Fitting an antibody to acylphosphatase

An arginine on a helix of acylphosphatase, our target, faced a cluster of aspartates on the antibody Fv we started from. Nearby lay a target phenylalanine and a loop of prolines and alanines. Everything said here about structures and binding came from computed predictions, not measurements.

The target sequence was: MVCKRVIVSGVVQGVFFRDSCRAEAAAQGVAGWVRNLPDGTVEAVFEGTPEAVERMVAWARVGPPAASVNGVAVRDEEPGGRGGFEVRPTP

The starting antibody was: VH: QITLKESGPTLVKPTQTLTLTCTFSGFSVSALGFQASWIRQPPGKALEWLASIDYDDDTFNNPSLKSRLTVTKDTSKNQVVLTMTNMDPVDTATYYCARIGVTRRGDAIIDVWGQGTLVTVSS VL: DIQMTQSPSSLSTSVGDRVTITCRASQGIKNLLAWYQQKPGKAPKLLIYAASTLQSGVASRFSGSGSGTDFTFTISSLQPEDVATYFCQQTLGNHFTFGQGTKLEIK

Numbering ran sequentially along each chain, without an antibody scheme. The arginine was target Arg18, met by the second heavy-chain loop. The third heavy-chain loop covered target Phe16, and the light chain reached the target loops around Gly14 and Pro65. Each mutant was built on, and compared with, the best design so far, which I'll call the reference.

We began with heavy-chain Leu32 to Trp, in the first heavy-chain loop, where leucine rested against target Arg22 and Val87. In the prediction, this swap seemed to hurt binding. Tryptophan kept those neighbours and added target Asp19, so the contacts alone did not explain the loss.

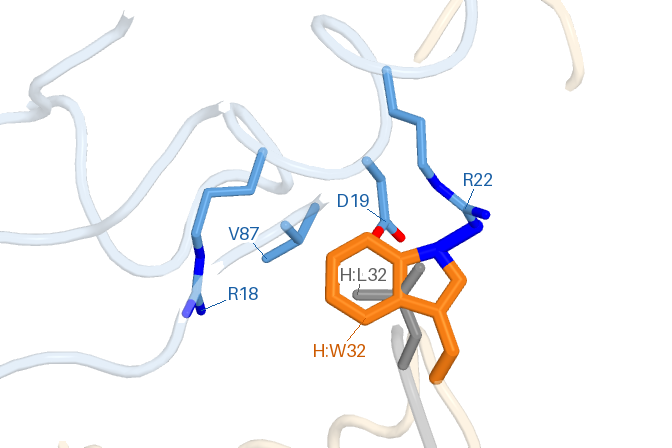
Heavy-chain Leu32 to Trp, with the old side chain gray, the new one orange, and target Arg18, Asp19, Arg22 and Val87 blue. Only one of the repeated predictions is pictured each time, with dashes for its possible hydrogen bonds; the description keeps to bonds found in a majority of the models.

Next came heavy-chain Asp58 to Glu. This second-loop aspartate formed a salt bridge with target Arg18 and hydrogen bonds with target Asn36 and Thr90. Introduced into the binder, the swap compromised predicted affinity. Glutamate kept only the bond to Asn36. The charge was unchanged, so the extra methylene probably carried the carboxylate out of position.

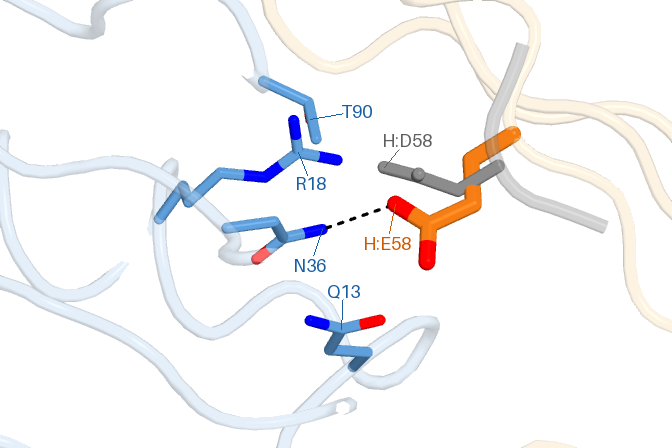
Heavy-chain Asp58 to Glu, with target Gln13, Arg18, Asn36 and Thr90.

Heavy-chain Asp54 to Ser changed another salt-bridge partner of target Arg18, and it weakened modelled binding. The short, neutral serine scarcely reached the arginine, and heavy-chain Asp56 and Asp58 lost their hydrogen bonds to target Thr90. Asp54 may therefore have helped position its neighbours as well as supplying charge.

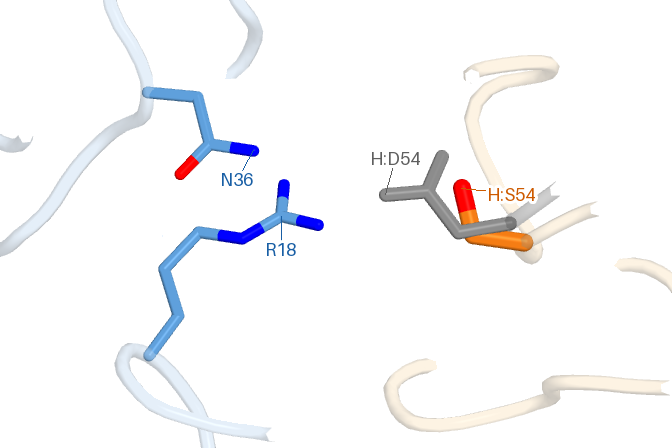
Heavy-chain Asp54 to Ser, beside target Arg18 and Asn36.

In the third light-chain loop, Asn94 to Phe replaced a residue that hydrogen-bonded to the backbone of target Gln13 and lay against target Gly14. The swap looked neutral for predicted binding, and the reference stood. The ring kept Gly14 and exchanged the hydrogen bond for contact with target Val11, apparently an even trade.

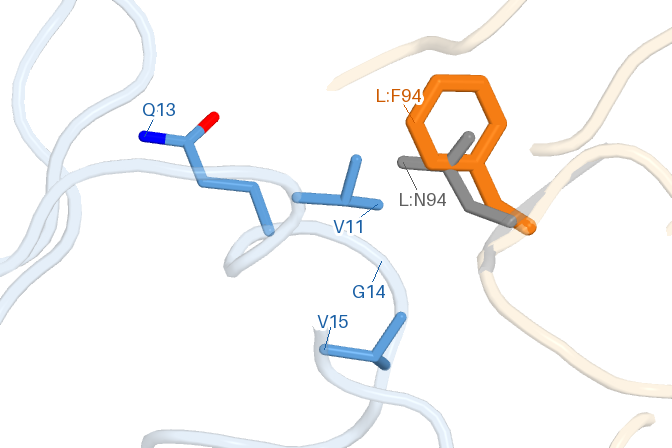
Light-chain Asn94 to Phe, with target Val11, Gln13, Gly14 and Val15.

The next mutant combined heavy-chain Asp58 to Glu, Ile100 to Gly and Asp107 to Glu. Asp58 paired with target Arg18, while in the third loop Ile100 leaned on target Phe16 and Asp107 grazed target Pro65. Together the swaps gave a lower computed affinity. Glu58 bonded to target Asn36 and Thr90 but missed the salt bridge, Gly100 hardly reached Phe16, and Glu107 settled against Pro65. Heavy-chain Gln35 gained a hydrogen bond to the target backbone at Gly14, and heavy-chain Asp56 lost its own at Thr90. The missing bridge and hydrophobic cover were plausible causes, though their effects could not be separated.

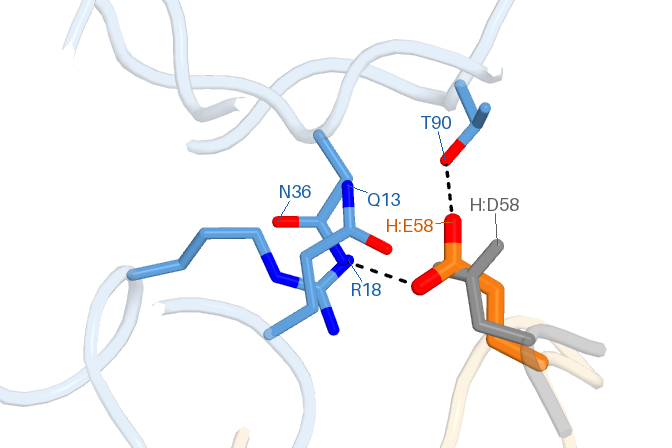
Heavy-chain Asp58 to Glu in the combined mutant, with target Gln13, Arg18, Asn36 and Thr90.

Heavy-chain Gly33 to Arg placed a long side chain where the first loop had only brushed target Phe16 and Asp19. This strengthened predicted binding, and the mutant became the reference. Arginine lay along Asp19 and formed a salt bridge with it, so the gain likely came from giving that helix carboxylate a partner.

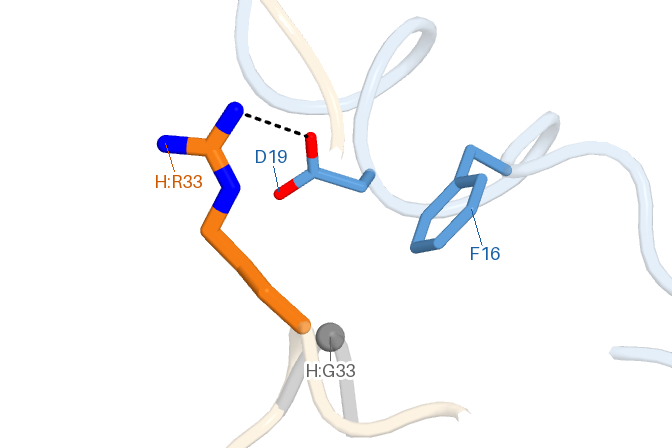
Heavy-chain Gly33 to Arg, with target Phe16 and Asp19.

On this background, light-chain Asn94 to Phe was tried again, removing the same hydrogen bond to the backbone of target Gln13. Modelled binding seemed unmoved, and the swap was left out. As before, the ring met target Val11 and Gly14, perhaps offsetting the lost bond.

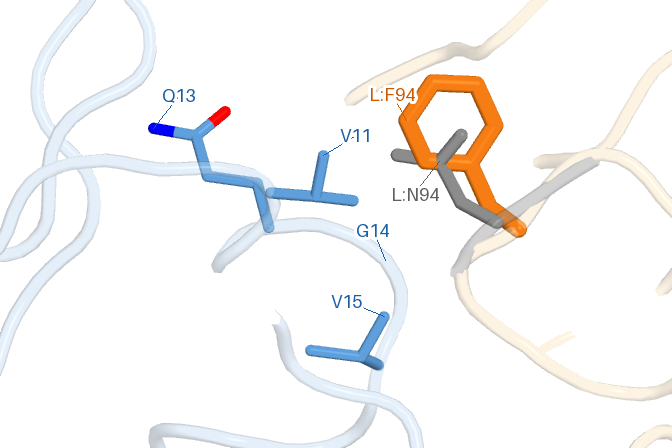
Light-chain Asn94 to Phe, near target Val11, Gln13, Gly14 and Val15.

Then heavy-chain Asp56 to Thr and Arg105 to Trp arrived with light-chain Gly93 to Trp. Asp56 had a salt bridge to target Arg18 and also engaged target Pro89 and Thr90. Arg105 skimmed target Pro65, and Gly93 bonded backbone to backbone with target Ala66. With these swaps in the binder, predicted affinity was severely compromised.

Heavy-chain Thr56 offered only a hydrogen bond to Arg18, heavy-chain Tyr55 lost its hold on that arginine, and heavy-chain Trp105 remained peripheral. Light-chain Trp93 kept the backbone bond and added target Val11 and Ser68, while light-chain Asn94 shifted its bond from target Gln13 to Gly14. Disruption around Arg18 was a reasonable suspect, but no swap was isolated.

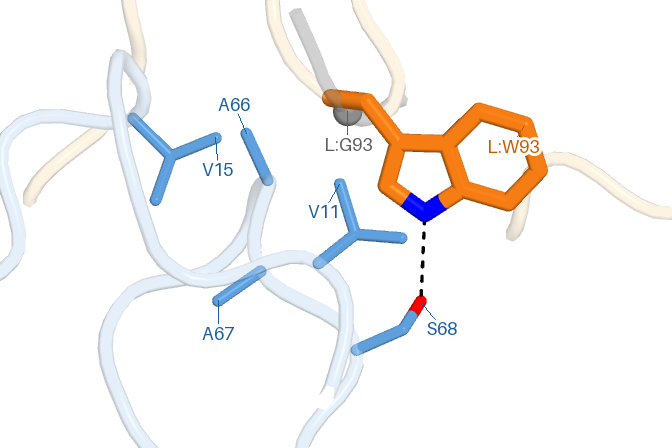
Light-chain Gly93 to Trp, with target Val11, Val15, Ala66, Ala67 and Ser68.

Heavy-chain Gln35 to Phe altered a first-loop residue lying against target Phe16. It left computed binding about as it was and was not kept. The ring touched both Phe16 and target Gly14, suggesting that the position had room for an aromatic side chain but little need of one.

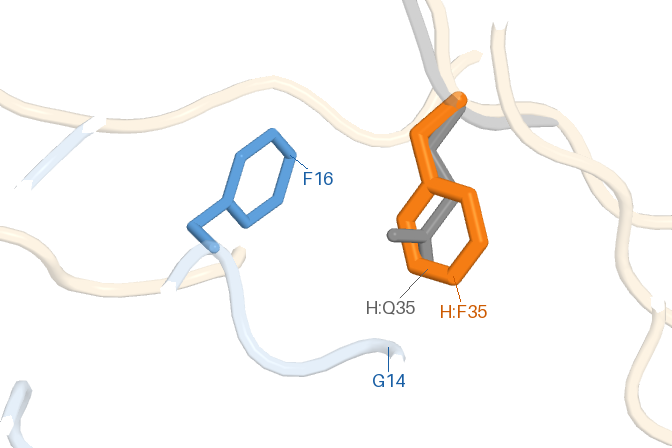
Heavy-chain Gln35 to Phe, with target Gly14 and Phe16.

Heavy-chain Gly106 to Trp followed, in the third loop, where glycine made only glancing contact with target Ser20, Pro64 and Pro65. The swap appeared to help predicted binding and joined heavy-chain Arg33 in the reference. The indole spread across target Asp19, Ser20 and Ala23 on the helix and reached Pro65, probably profiting from surface that glycine had left uncovered.

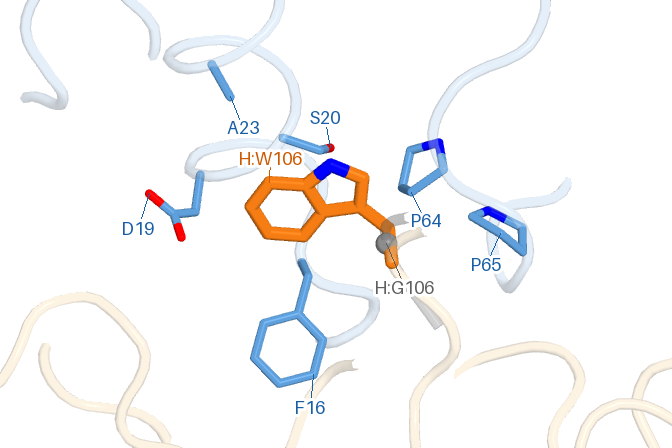
Heavy-chain Gly106 to Trp, with target Asp19, Ser20, Ala23, Pro64 and Pro65.

Light-chain Leu92 to Ile moved the branch point of a third-loop side chain resting on target Ala66. The resulting binder had a roughly conserved predicted affinity, so leucine stayed. Isoleucine only grazed target Ala66 and Ser68, and light-chain Lys30 lost its bond to the backbone of target Ala67. Those contacts apparently contributed little.

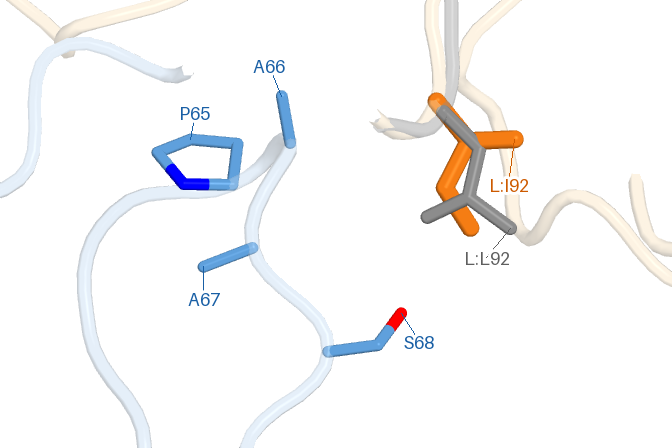
Light-chain Leu92 to Ile, with target Pro65, Ala66, Ala67 and Ser68.

Heavy-chain Trp106 to Tyr put a smaller ring where the indole had spanned the target helix and Pro65. This left modelled binding much the same, and tryptophan stayed. Tyrosine covered target Asp19, Ser20 and Ala23 and hydrogen-bonded to Asp19, but no longer pressed on Pro65. The helix may have been the more important surface.

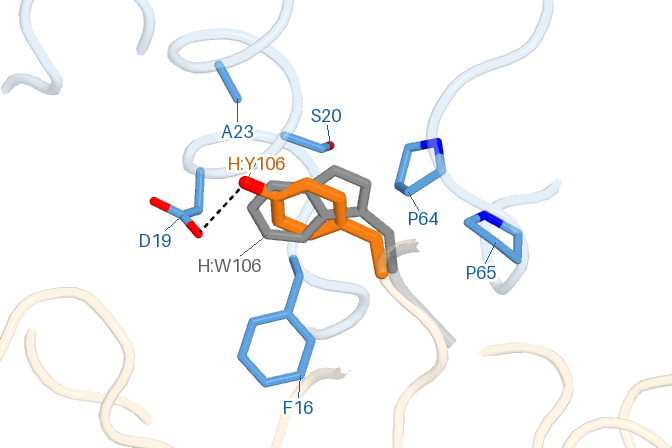
Heavy-chain Trp106 to Tyr, with target Asp19, Ser20, Ala23 and Pro65.

Another mutant joined heavy-chain Gln35 to Gly with light-chain Leu92 to Arg and Gly93 to Lys. In the reference, Gln35 touched target Gly14 and Phe16, and both light-chain residues engaged target Ala66. The combination seemed to hurt predicted binding badly. The antibody could not be placed reliably on the target, so there were no new contacts to interpret. A gap beside Phe16, or added positive charge against an uncharged loop, might have contributed.

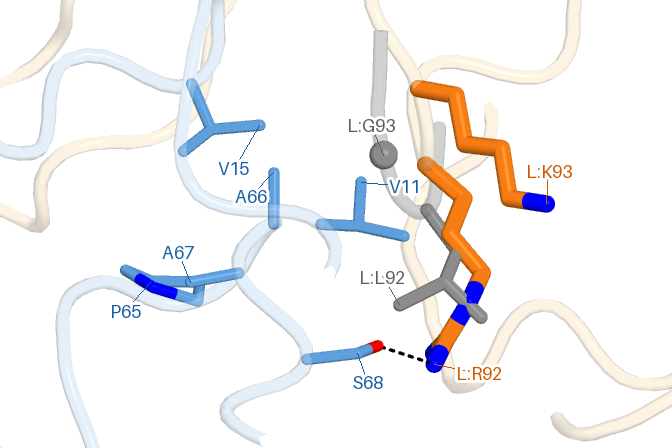
Light-chain Leu92 to Arg and Gly93 to Lys, with target Val11, Val15, Pro65, Ala66 and Ser68.

Heavy-chain Trp106 to Leu replaced the ring over target Asp19, Ser20, Ala23 and Pro65 with an aliphatic side chain. Once in the binder, it reduced the expected affinity. Leucine retained only Pro65, suggesting that a hydrophobic residue here also needed the shape to cover the helix.

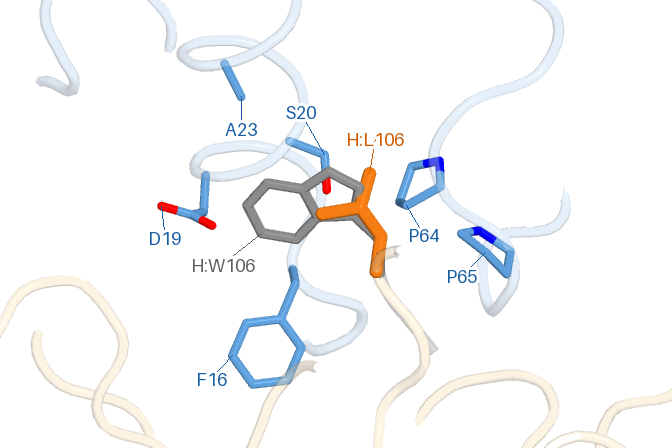
Heavy-chain Trp106 to Leu, with target Asp19, Ser20, Ala23 and Pro65.

Next, heavy-chain Arg33 to Gly and Ala108 to Met were combined with light-chain Asn94 to Phe. Arg33 held the salt bridge to target Asp19, Ala108 in the third loop touched target Phe16, and Asn94 engaged target Gln13 and Gly14. The set strengthened computed binding, and all three swaps entered the reference.

Heavy-chain Gly33 now hydrogen-bonded to Asp19 through its backbone, heavy-chain Met108 reached across target Val15, Phe16 and Ala66, and light-chain Phe94 met target Val11 and Gly14. Light-chain Lys30 lost its bond to target Ala67. Broader nonpolar contact may have outweighed the lost salt bridge. Phe94 alone had been neutral earlier, but Met108 was never tested separately, so the credit belonged to the combination.

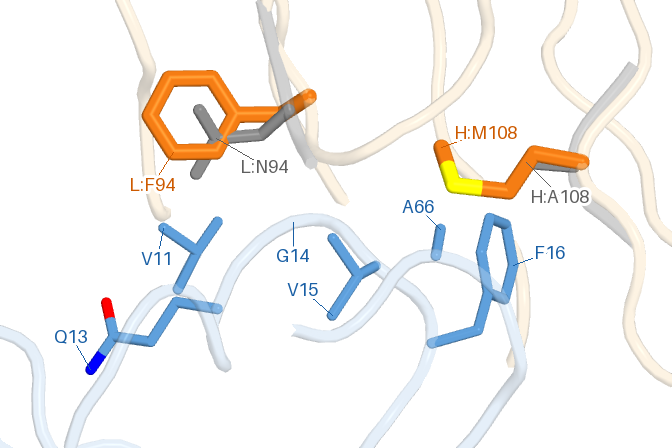
Light-chain Asn94 to Phe and heavy-chain Ala108 to Met, with target Val11, Gly14, Val15, Phe16 and Ala66.

Heavy-chain Asp107 to Ile changed a residue at the fringe of target Pro65. It seemed neutral for predicted binding and was not adopted. Isoleucine sat more fully against the proline, but extra contact there apparently bought little.

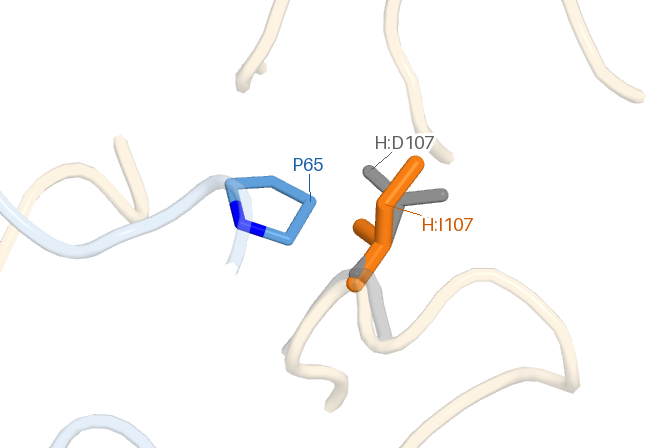
Heavy-chain Asp107 to Ile, beside target Pro65.

Heavy-chain Trp106 to Gly removed the side chain lying over target Asp19, Ser20, Ala23 and Pro65. This reversion gave a binder with poorer modelled affinity. Only a faint contact with Pro65 remained, implying that covering the helix still mattered in the newer reference.

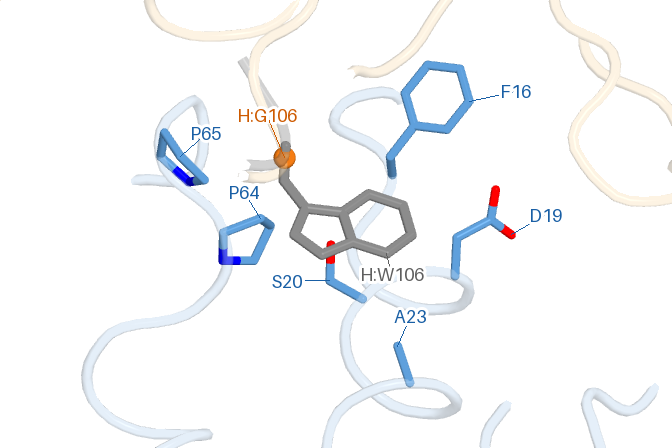
Heavy-chain Trp106 to Gly, with target Asp19, Ser20, Ala23 and Pro65.

Heavy-chain Trp106 to Phe exchanged the indole on that same patch for a plain phenyl ring. It left predicted binding essentially as it was, and tryptophan was retained. Phenylalanine covered target Asp19, Ser20 and Ala23 without a hydrogen bond or packing against target Pro65. An aromatic face on the helix thus seemed to be what the favored residues shared.

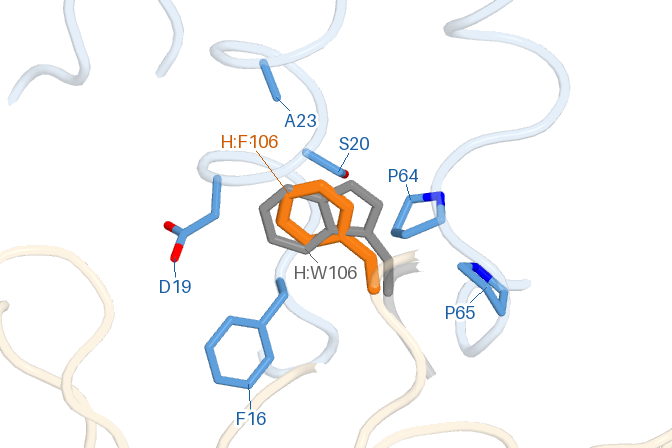
Heavy-chain Trp106 to Phe, with target Asp19, Ser20, Ala23 and Pro65.

The best design overall carried heavy-chain Gly106 to Trp, heavy-chain Ala108 to Met and light-chain Asn94 to Phe, with heavy-chain position 33 back at glycine. Its interface was modelled with confidence, and its predicted binding was far better than at the start.

Its sequence was: VH: QITLKESGPTLVKPTQTLTLTCTFSGFSVSALGFQASWIRQPPGKALEWLASIDYDDDTFNNPSLKSRLTVTKDTSKNQVVLTMTNMDPVDTATYYCARIGVTRRWDMIIDVWGQGTLVTVSS VL: DIQMTQSPSSLSTSVGDRVTITCRASQGIKNLLAWYQQKPGKAPKLLIYAASTLQSGVASRFSGSGSGTDFTFTISSLQPEDVATYFCQQTLGFHFTFGQGTKLEIK

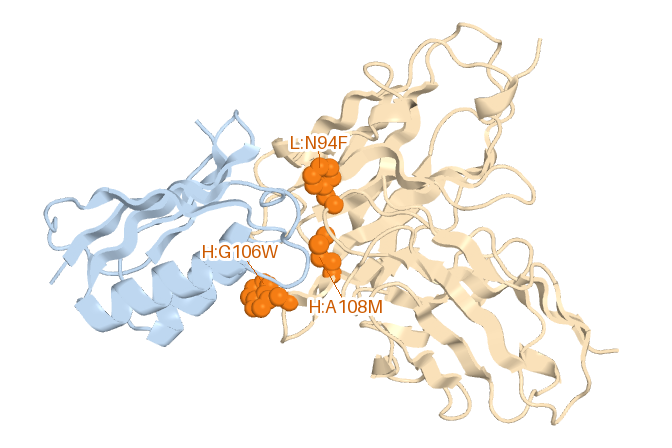
The whole final complex, with the target pale blue, the binder pale orange and the side chains that differ from the start as orange spheres.

So what did this target want? The predictions favored keeping aspartates at heavy-chain 54, 56 and 58 around target Arg18, and placing an aromatic ring, whether Trp, Tyr or Phe, at heavy-chain 106 against the helix. They favored a design with nonpolar cover over target Phe16 from heavy-chain Ile100, Val102 and Met108, and over target Val11 from light-chain Phe94, although Met108 and Phe94 showed a gain only within a combination. Target Asp19 could be met from heavy-chain 33 by an arginine or, in that combination, by the glycine backbone.

The predictions argued against lengthening or neutralizing the aspartates around Arg18, enlarging heavy-chain Leu32 to tryptophan, or putting leucine or glycine at heavy-chain 106. Both of the largest predicted losses included a swap of light-chain Gly93, which made glycine the cautious choice there, though it was never changed alone.